Interviewer: The target is a PadR family transcriptional regulator from Actinomycetota: MRGVLGLCVLRTVADGDTYGYAIAQGLERAGLGTVKGGTLYPLLSRFESAGLLEAQWEPGDGGPGRKHYRLTEDGHRELREGSARWARFADLTRTRLTGHPPATGPATTPRKQP

The starting nanobody is: QWQLVESGGGLVQAGGSLRLSCTASGFTFIFDIMGWYRQTAGNEREWVALIMIDGTTDYADSVKGRFTISRDNAKNTVYLQMNSLKPEDTAVYYCTALYIDRGRGEEYEYWGQGTPVTVSS

Computed backbone of the complex, before any changes:
């Protein structure tokens, strides 16, 4: 979960959910279930330290600021490259675990690139 | 009116221990997350540890096994027990606290002013 969860967090931030509460809601909408704060917030902190996310503070009226994240250039690169690596790993793993059963459709090319 | 106040920093020899405290005053609520960051000269702030309201904890790899975070909700206080200190632990340590306002869908982060820790060889 943690490996692909990190990519999903980066994707969620890229899609505009830029602080912890919003990120958790975005992950839940994407079908990843409830992600506990004890998992999410350390991950955000590690991404910030690794230079994949950067935080910007918006001042609050008479109170503390709101902390918002955005992807850095390195963050966008990791999202693209990490997603590609995961997709290849997931395809390989699915084939191994399922025995690569034949497609249910015609015997010709079963998919096309969009 | 409200504030986070760190204490317990100072000078200690390598291998020694310190216990940091941070008390939140002027708040009418219990924070969802309390934690610690540190900053060394010339670098950005680095996450150290956090503790959730339910007691769940997590630590940066560099301090895991040596540092222990805890909280006392009745005193609105978070602690960082730092054992087996190394010169690379020298930094200004900042207390942080996060309140999640689920009704508004917002979160608010509060920071202390920092307490310096120096670990000598």
């Amino acid at each position: 979960m943690r490996g692909v969860l990190g990519l999903c967090v980066l994707r969620t931030v890229a899609d505009g959910d830029t602080y912890g509460y919003a990120i958790a809601q975005g992950l839940e909408r994407a079908g990843l279930g409830t992600v506990k704060g004890g998992t999410l917030y350390p991950l955000l902190s590690r991404f910030e330290s690794a230079g994949l996310l950067e935080a910007q503070w918006e001042p609050g009226d008479g109170g503390p600021g709101r902390k918002h994240y955005r992807l850095t250039e390195d963050g966008h690169r990791e999202l693209r490259e990490g997603s590609a690596r995961w997709a290849r790993f997931a395809d390989l793993t699915r084939t191994r675990l399922t025995g690569h059963p034949p497609a249910t459709g015609p015997a010709t090319t079963p998919r096309k690139q969009p | 009116q409200w504030q986070l106040v760190e204490s317990g920093g100072g000078l200690v020899q390598a291998g020694g221990s310190l216990r940091l405290s941070c008390t939140a005053s002027g708040f009418t609520f219990i924070f969802d997350i309390m934690g610690w960051y540190r900053q060394t000269a010339g670098n950005e702030r680095e996450w150290v540890a956090l503790i959730m309201i339910d007691g769940t904890t997590d630590y940066a790899d560099s301090v895991k096994g040596r540092f222990t975070i805890s909280r006392d909700n009745a005193k609105n206080t978070v602690y960082l027990q730092m054992n087996s200190l190394k010169p690379e632990d020298t930094a200004v340590y900042y207390c942080t606290a996060l309140y999640i306002d689920r009704g508004r869908g917002e979160e608010y982060e509060y920071w202390g002013q920092g307490t310096p820790v120096t670990v000598s060889s």

Designer: All structures and binding effects here are computed predictions, not laboratory measurements.

Interviewer: Numbering each chain sequentially, the binder's Glu109 in CDR3 lies against target Trp57 and forms a salt bridge with Lys67. What does E109Q do?

Designer: Computed binding goes down, so the parent stays. The mutant has no reliable placement. Glutamine probably gives up the attraction to the lysine and offers nothing in exchange.

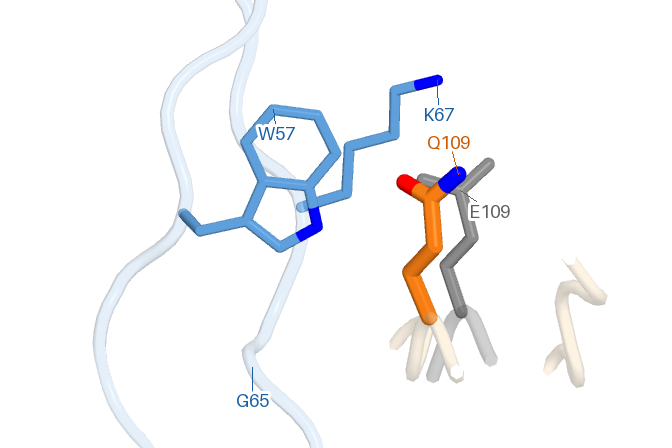
E109Q beside target Trp57, Gly65 and Lys67, with the old side chain gray, the new one orange and target residues blue. Here and below, any dashes link polar atoms that lie close in one sampled model; the text goes by what most predictions agree on, which may be fewer bonds.

Interviewer: M52S/Y110R changes a CDR2 methionine resting on target Gly37 and Gly38, and a CDR3 tyrosine on Pro64. What happens?

Designer: The modelled interaction gets much weaker, and the binder's position becomes uncertain. Both swaps may sacrifice nonpolar packing, but their effects can't be separated.

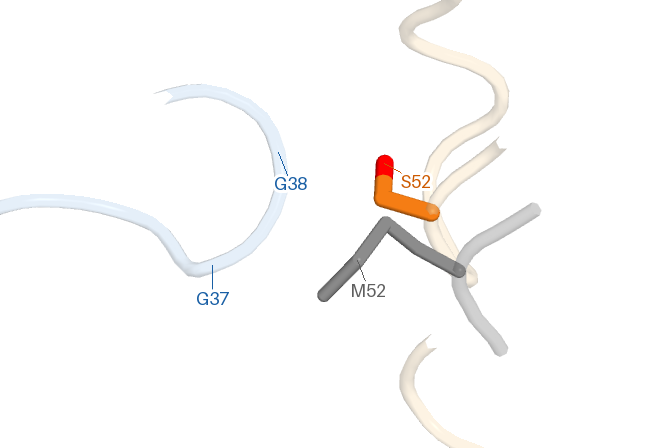
M52S near target Gly37 and Gly38.

Interviewer: And I33E, in CDR1, where isoleucine leans on target Tyr41?

Designer: Computed binding goes up, and this mutant becomes the parent. Glu33 only grazes that tyrosine, so contacts don't explain the gain. A polar side chain may simply suit this spot better.

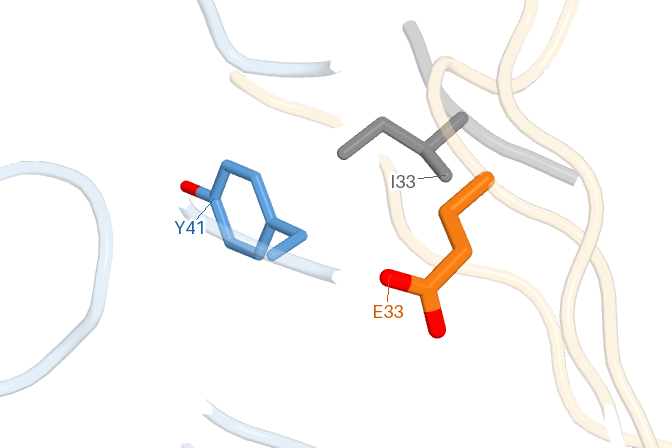
I33E beside target Tyr41.

Interviewer: Y110D replaces the ring against target Pro64, this time as a single swap. How does it fare?

Designer: There is a large drop in computed binding, with no dependable pose. Aromatic rings stack well on proline, and a short, charged aspartate is probably a poor substitute.

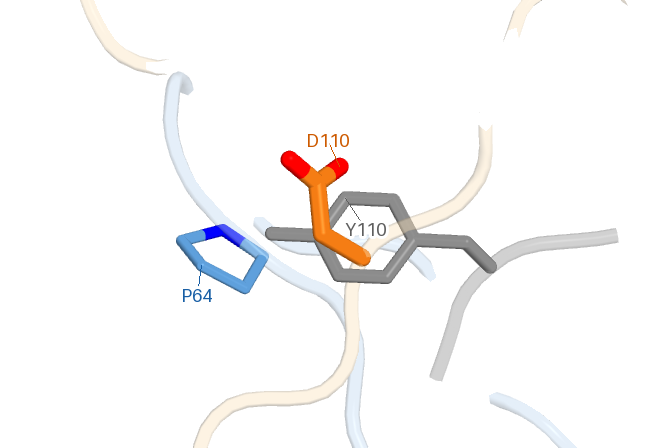
Y110D beside target Pro64.

Interviewer: In E33Q/D58S, the glutamate grazes target Tyr41, while the CDR2 aspartate touches Pro42 and forms a salt bridge with Arg46. What follows?

Designer: A stronger modelled interaction, so both swaps carry forward. Gln33 still brushes the tyrosine, and Ser58 keeps the proline contact without the salt bridge. Binder Glu109 also loses a hydrogen bond to target Trp57. That salt bridge seems dispensable, though neither swap can take sole credit.

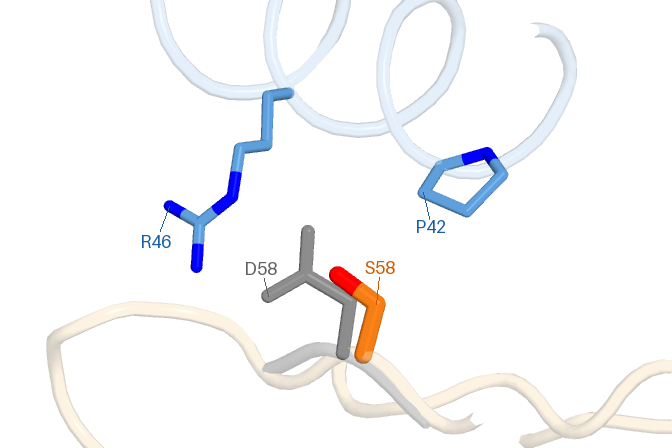
D58S near target Pro42 and Arg46.

Interviewer: What about L50W, at a CDR2 leucine that sits on target Pro42?

Designer: Computed binding falls sharply. No trustworthy complex emerges, but tryptophan may be too bulky for the space leucine fills.

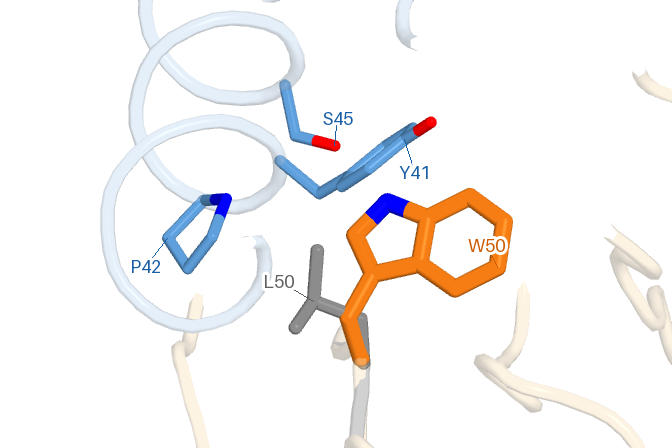
L50W laid onto the parent's pose, near target Tyr41, Pro42 and Ser45.

Interviewer: I100Y/E106I alters CDR3, where the isoleucine contacts target Tyr21 and Tyr41 and the glutamate pairs with Arg66. What is predicted?

Designer: The modelled interaction is far weaker than the parent's, and the pose is unresolved. Isoleucine cannot keep the salt bridge, and a new ring might crowd the target's tyrosines. Either could be responsible.

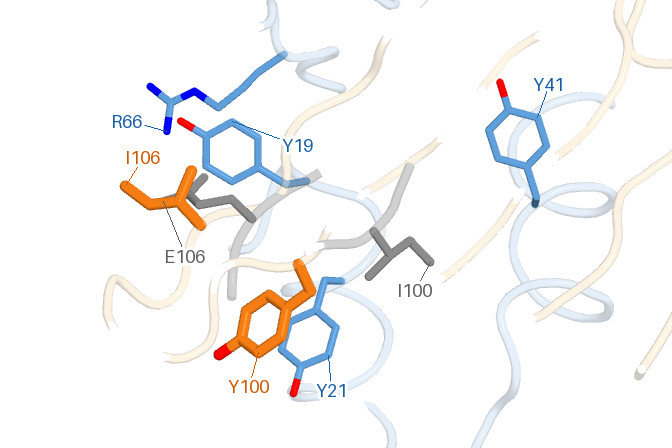
I100Y/E106I among target Tyr19, Tyr21, Tyr41 and Arg66.

Interviewer: L98F/I100V changes that same isoleucine, plus a CDR3 leucine against target Tyr41. How does it compare?

Designer: Computed binding goes down steeply, leaving no clear contacts to read. Enlarging one side chain while trimming the other plausibly spoils the fit around that tyrosine.

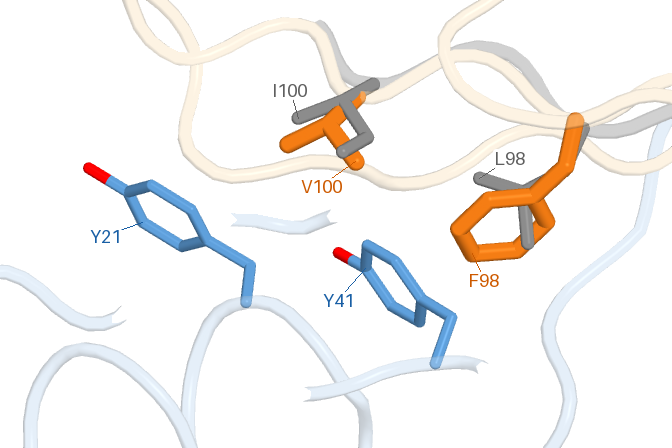
L98F/I100V beside target Tyr21 and Tyr41.

Interviewer: And L98I/Y108Q? The leucine meets target Tyr41, and the CDR3 tyrosine meets Pro64.

Designer: This gives a much weaker modelled interaction. Both new residues keep those partners. Binder Gln33 now settles against target Tyr41, while binder Glu107 loses its packing against target Gly20. Such modest shifts hardly explain the size of the loss, although glutamine may cover proline less well than a ring does.

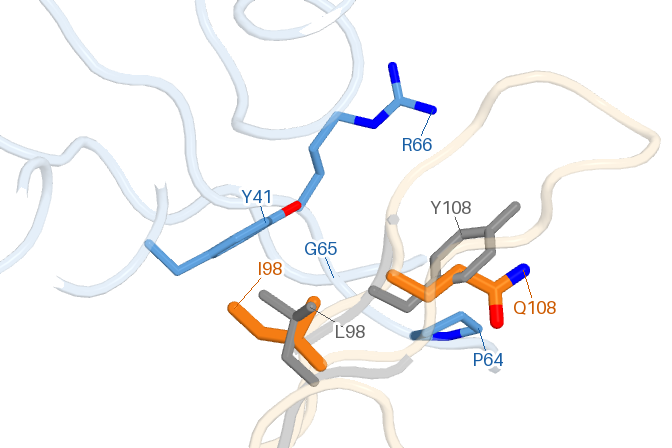
L98I/Y108Q with target Tyr41, Pro64, Gly65 and Arg66.

Interviewer: T56R/R102N replaces a CDR2 threonine on target Gly38 and a CDR3 arginine just reaching Tyr21. What is the result?

Designer: Computed binding drops a long way, and the arrangement is uncertain. A long, charged arginine might fit badly beside the glycine, but the other swap could matter too.

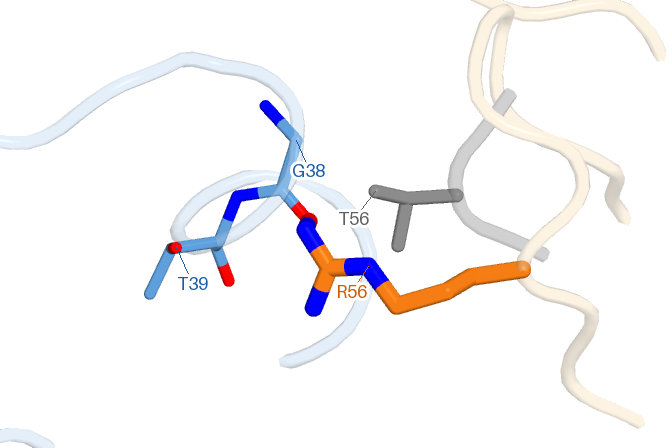
T56R near target Gly38 and Thr39.

Interviewer: What of Q33I/M52L? The glutamine skims target Tyr41, and the methionine lies across Gly37 and Tyr41.

Designer: The modelled interaction weakens greatly. Ile33 packs against target Tyr41, but Leu52 holds only Gly37, and binder Glu107 stops packing against the tyrosine. This fits a polar preference at position 33, though losing methionine's flexible reach may also contribute.

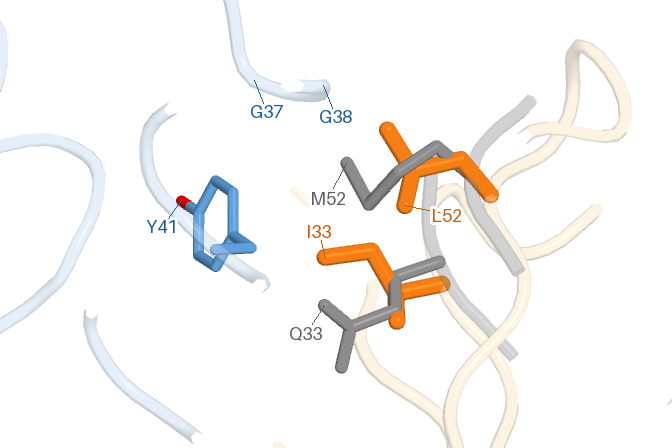
Q33I/M52L near target Gly37, Gly38 and Tyr41.

Interviewer: M52F/S58D swaps that methionine and returns the serine on target Pro42 to aspartate. Where does that lead?

Designer: To far lower computed binding, without a credible pose. Earlier parents accommodate Asp58, so I suspect the rigid phenylalanine, but this pair doesn't isolate it.

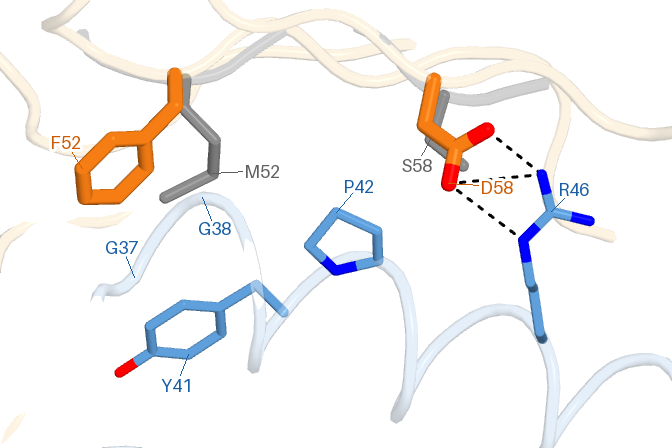
M52F/S58D with target Gly37, Gly38, Tyr41, Pro42 and Arg46.

Interviewer: In T56V/E109Y, the threonine touches target Gly38. The glutamate contacts target Trp57 and Lys67, with a backbone hydrogen bond to Gly65. What happens?

Designer: The modelled interaction gets stronger, making this the parent. Val56 and Tyr109 preserve those contacts. Binder Trp2 and Met52 gain packing against target Gly63 and Pro42 respectively, while binder Tyr37 loses packing against Glu48. Valine keeps threonine's shape, and tyrosine may offer the tryptophan and lysine a broad surface that glutamine lacks. Either swap could supply the gain.

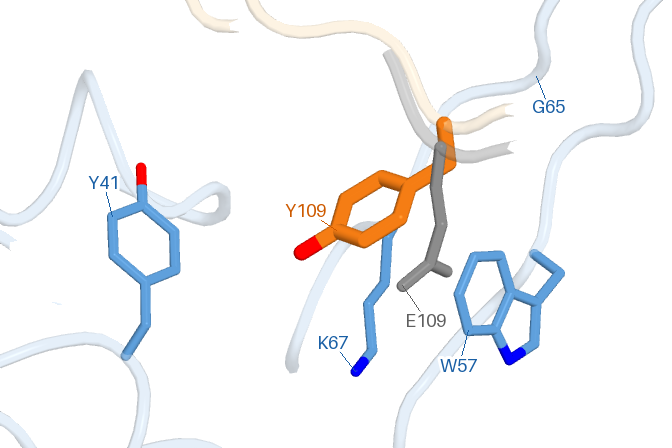
E109Y with target Tyr41, Trp57, Gly65 and Lys67.

Interviewer: And D54Y, at a CDR2 aspartate that scarcely reaches target Gly38?

Designer: Computed binding is essentially unchanged, so the parent stays. Tyr54 finds no consistent partner, suggesting that this position lies at the interface's edge.

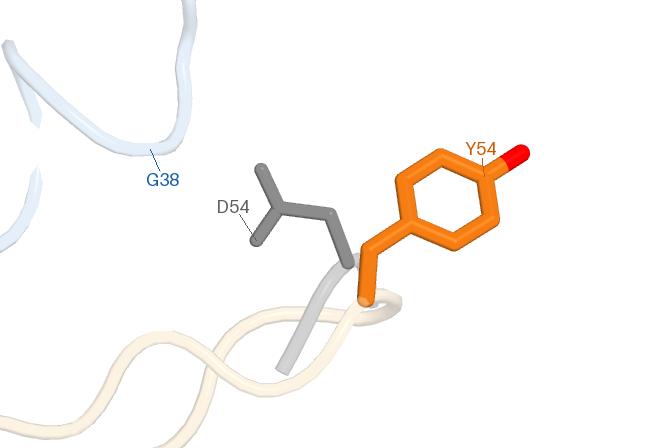
D54Y near target Gly38.

Interviewer: The binder's Glu107 in CDR3 contacts target Tyr19, Gly20 and Tyr41, hydrogen bonding to Tyr41 and the backbone of Gly20 and Tyr21. What does E107F do?

Designer: It sends computed binding down sharply, and the binder can't be placed with confidence. Phenylalanine's side chain cannot make those hydrogen bonds, which probably anchor the loop.

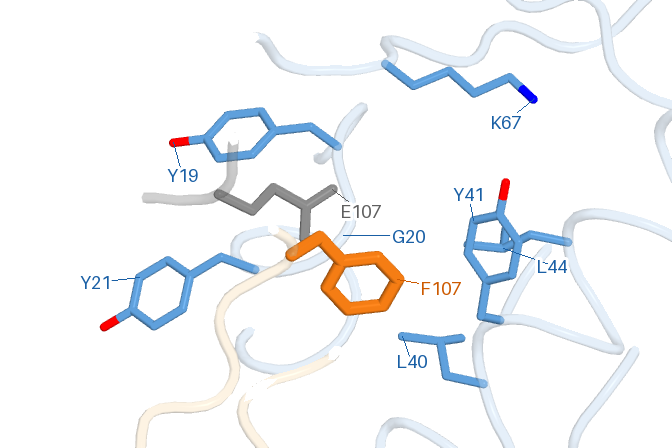
E107F among target residues including Tyr19, Gly20, Tyr21 and Tyr41.

Interviewer: V56Y/G105E changes the valine on target Gly38 and a CDR3 glycine whose backbone hydrogen bonds to Tyr19. How does it do?

Designer: The modelled interaction gets weaker. Tyr56 reaches target Pro42 and hydrogen bonds to Arg46, while Glu105 touches target Tyr21 and loses the Tyr19 bond. Binder Trp2, Met52 and Ser58 lose packing against target Gly63, Gly37 and Pro42 respectively. The larger side chains seem to make their contacts at the expense of existing ones.

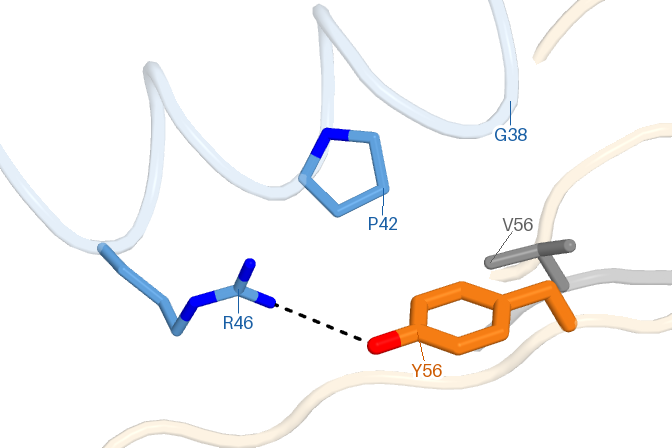
V56Y near target Gly38, Pro42 and Arg46.

Interviewer: Which design ranks highest overall?

Designer: The one carrying I33Q/T56V/D58S/E109Y, whose computed binding is far above the start's: QWQLVESGGGLVQAGGSLRLSCTASGFTFIFDQMGWYRQTAGNEREWVALIMIDGVTSYADSVKGRFTISRDNAKNTVYLQMNSLKPEDTAVYYCTALYIDRGRGEEYYYWGQGTPVTVSS

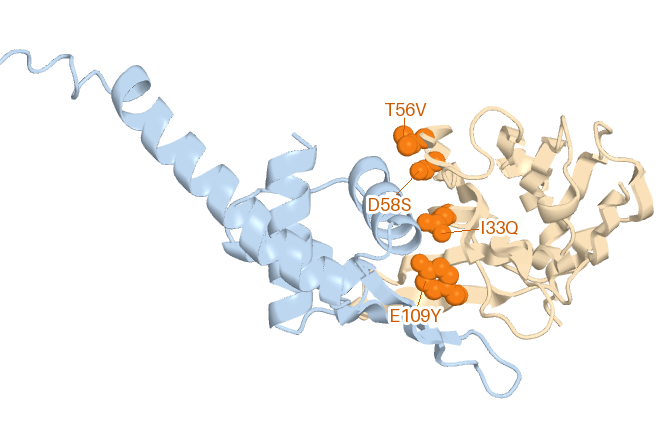
The whole final complex, with the target pale blue, the binder pale orange and side chains that differ from the start as orange spheres.

Interviewer: So what does this target want from a binder?

Designer: The predictions favor an interface carried largely by CDR3. Binder Glu107 supplies hydrogen bonds to the target's backbone, and aliphatic Leu98 and Ile100 fit around target Tyr41. Tyrosines at 108 and 110 cover target Pro64, and another at 109 meets Trp57 and Lys67. Binder Gly105 and Glu106 keep their polar links to target Tyr19 and Arg66.

In CDR2, they favor leucine at 50, flexible methionine at 52 and compact residues at 56 and 58, facing the target helix from Gly37 to Pro42. In CDR1, position 33 appears to prefer a polar side chain.

They disfavor extra bulk at 50, aspartate in place of the ring at 110, glutamine at 109 and a nonpolar ring at 107. Most other preferences rest on paired swaps and are less certain.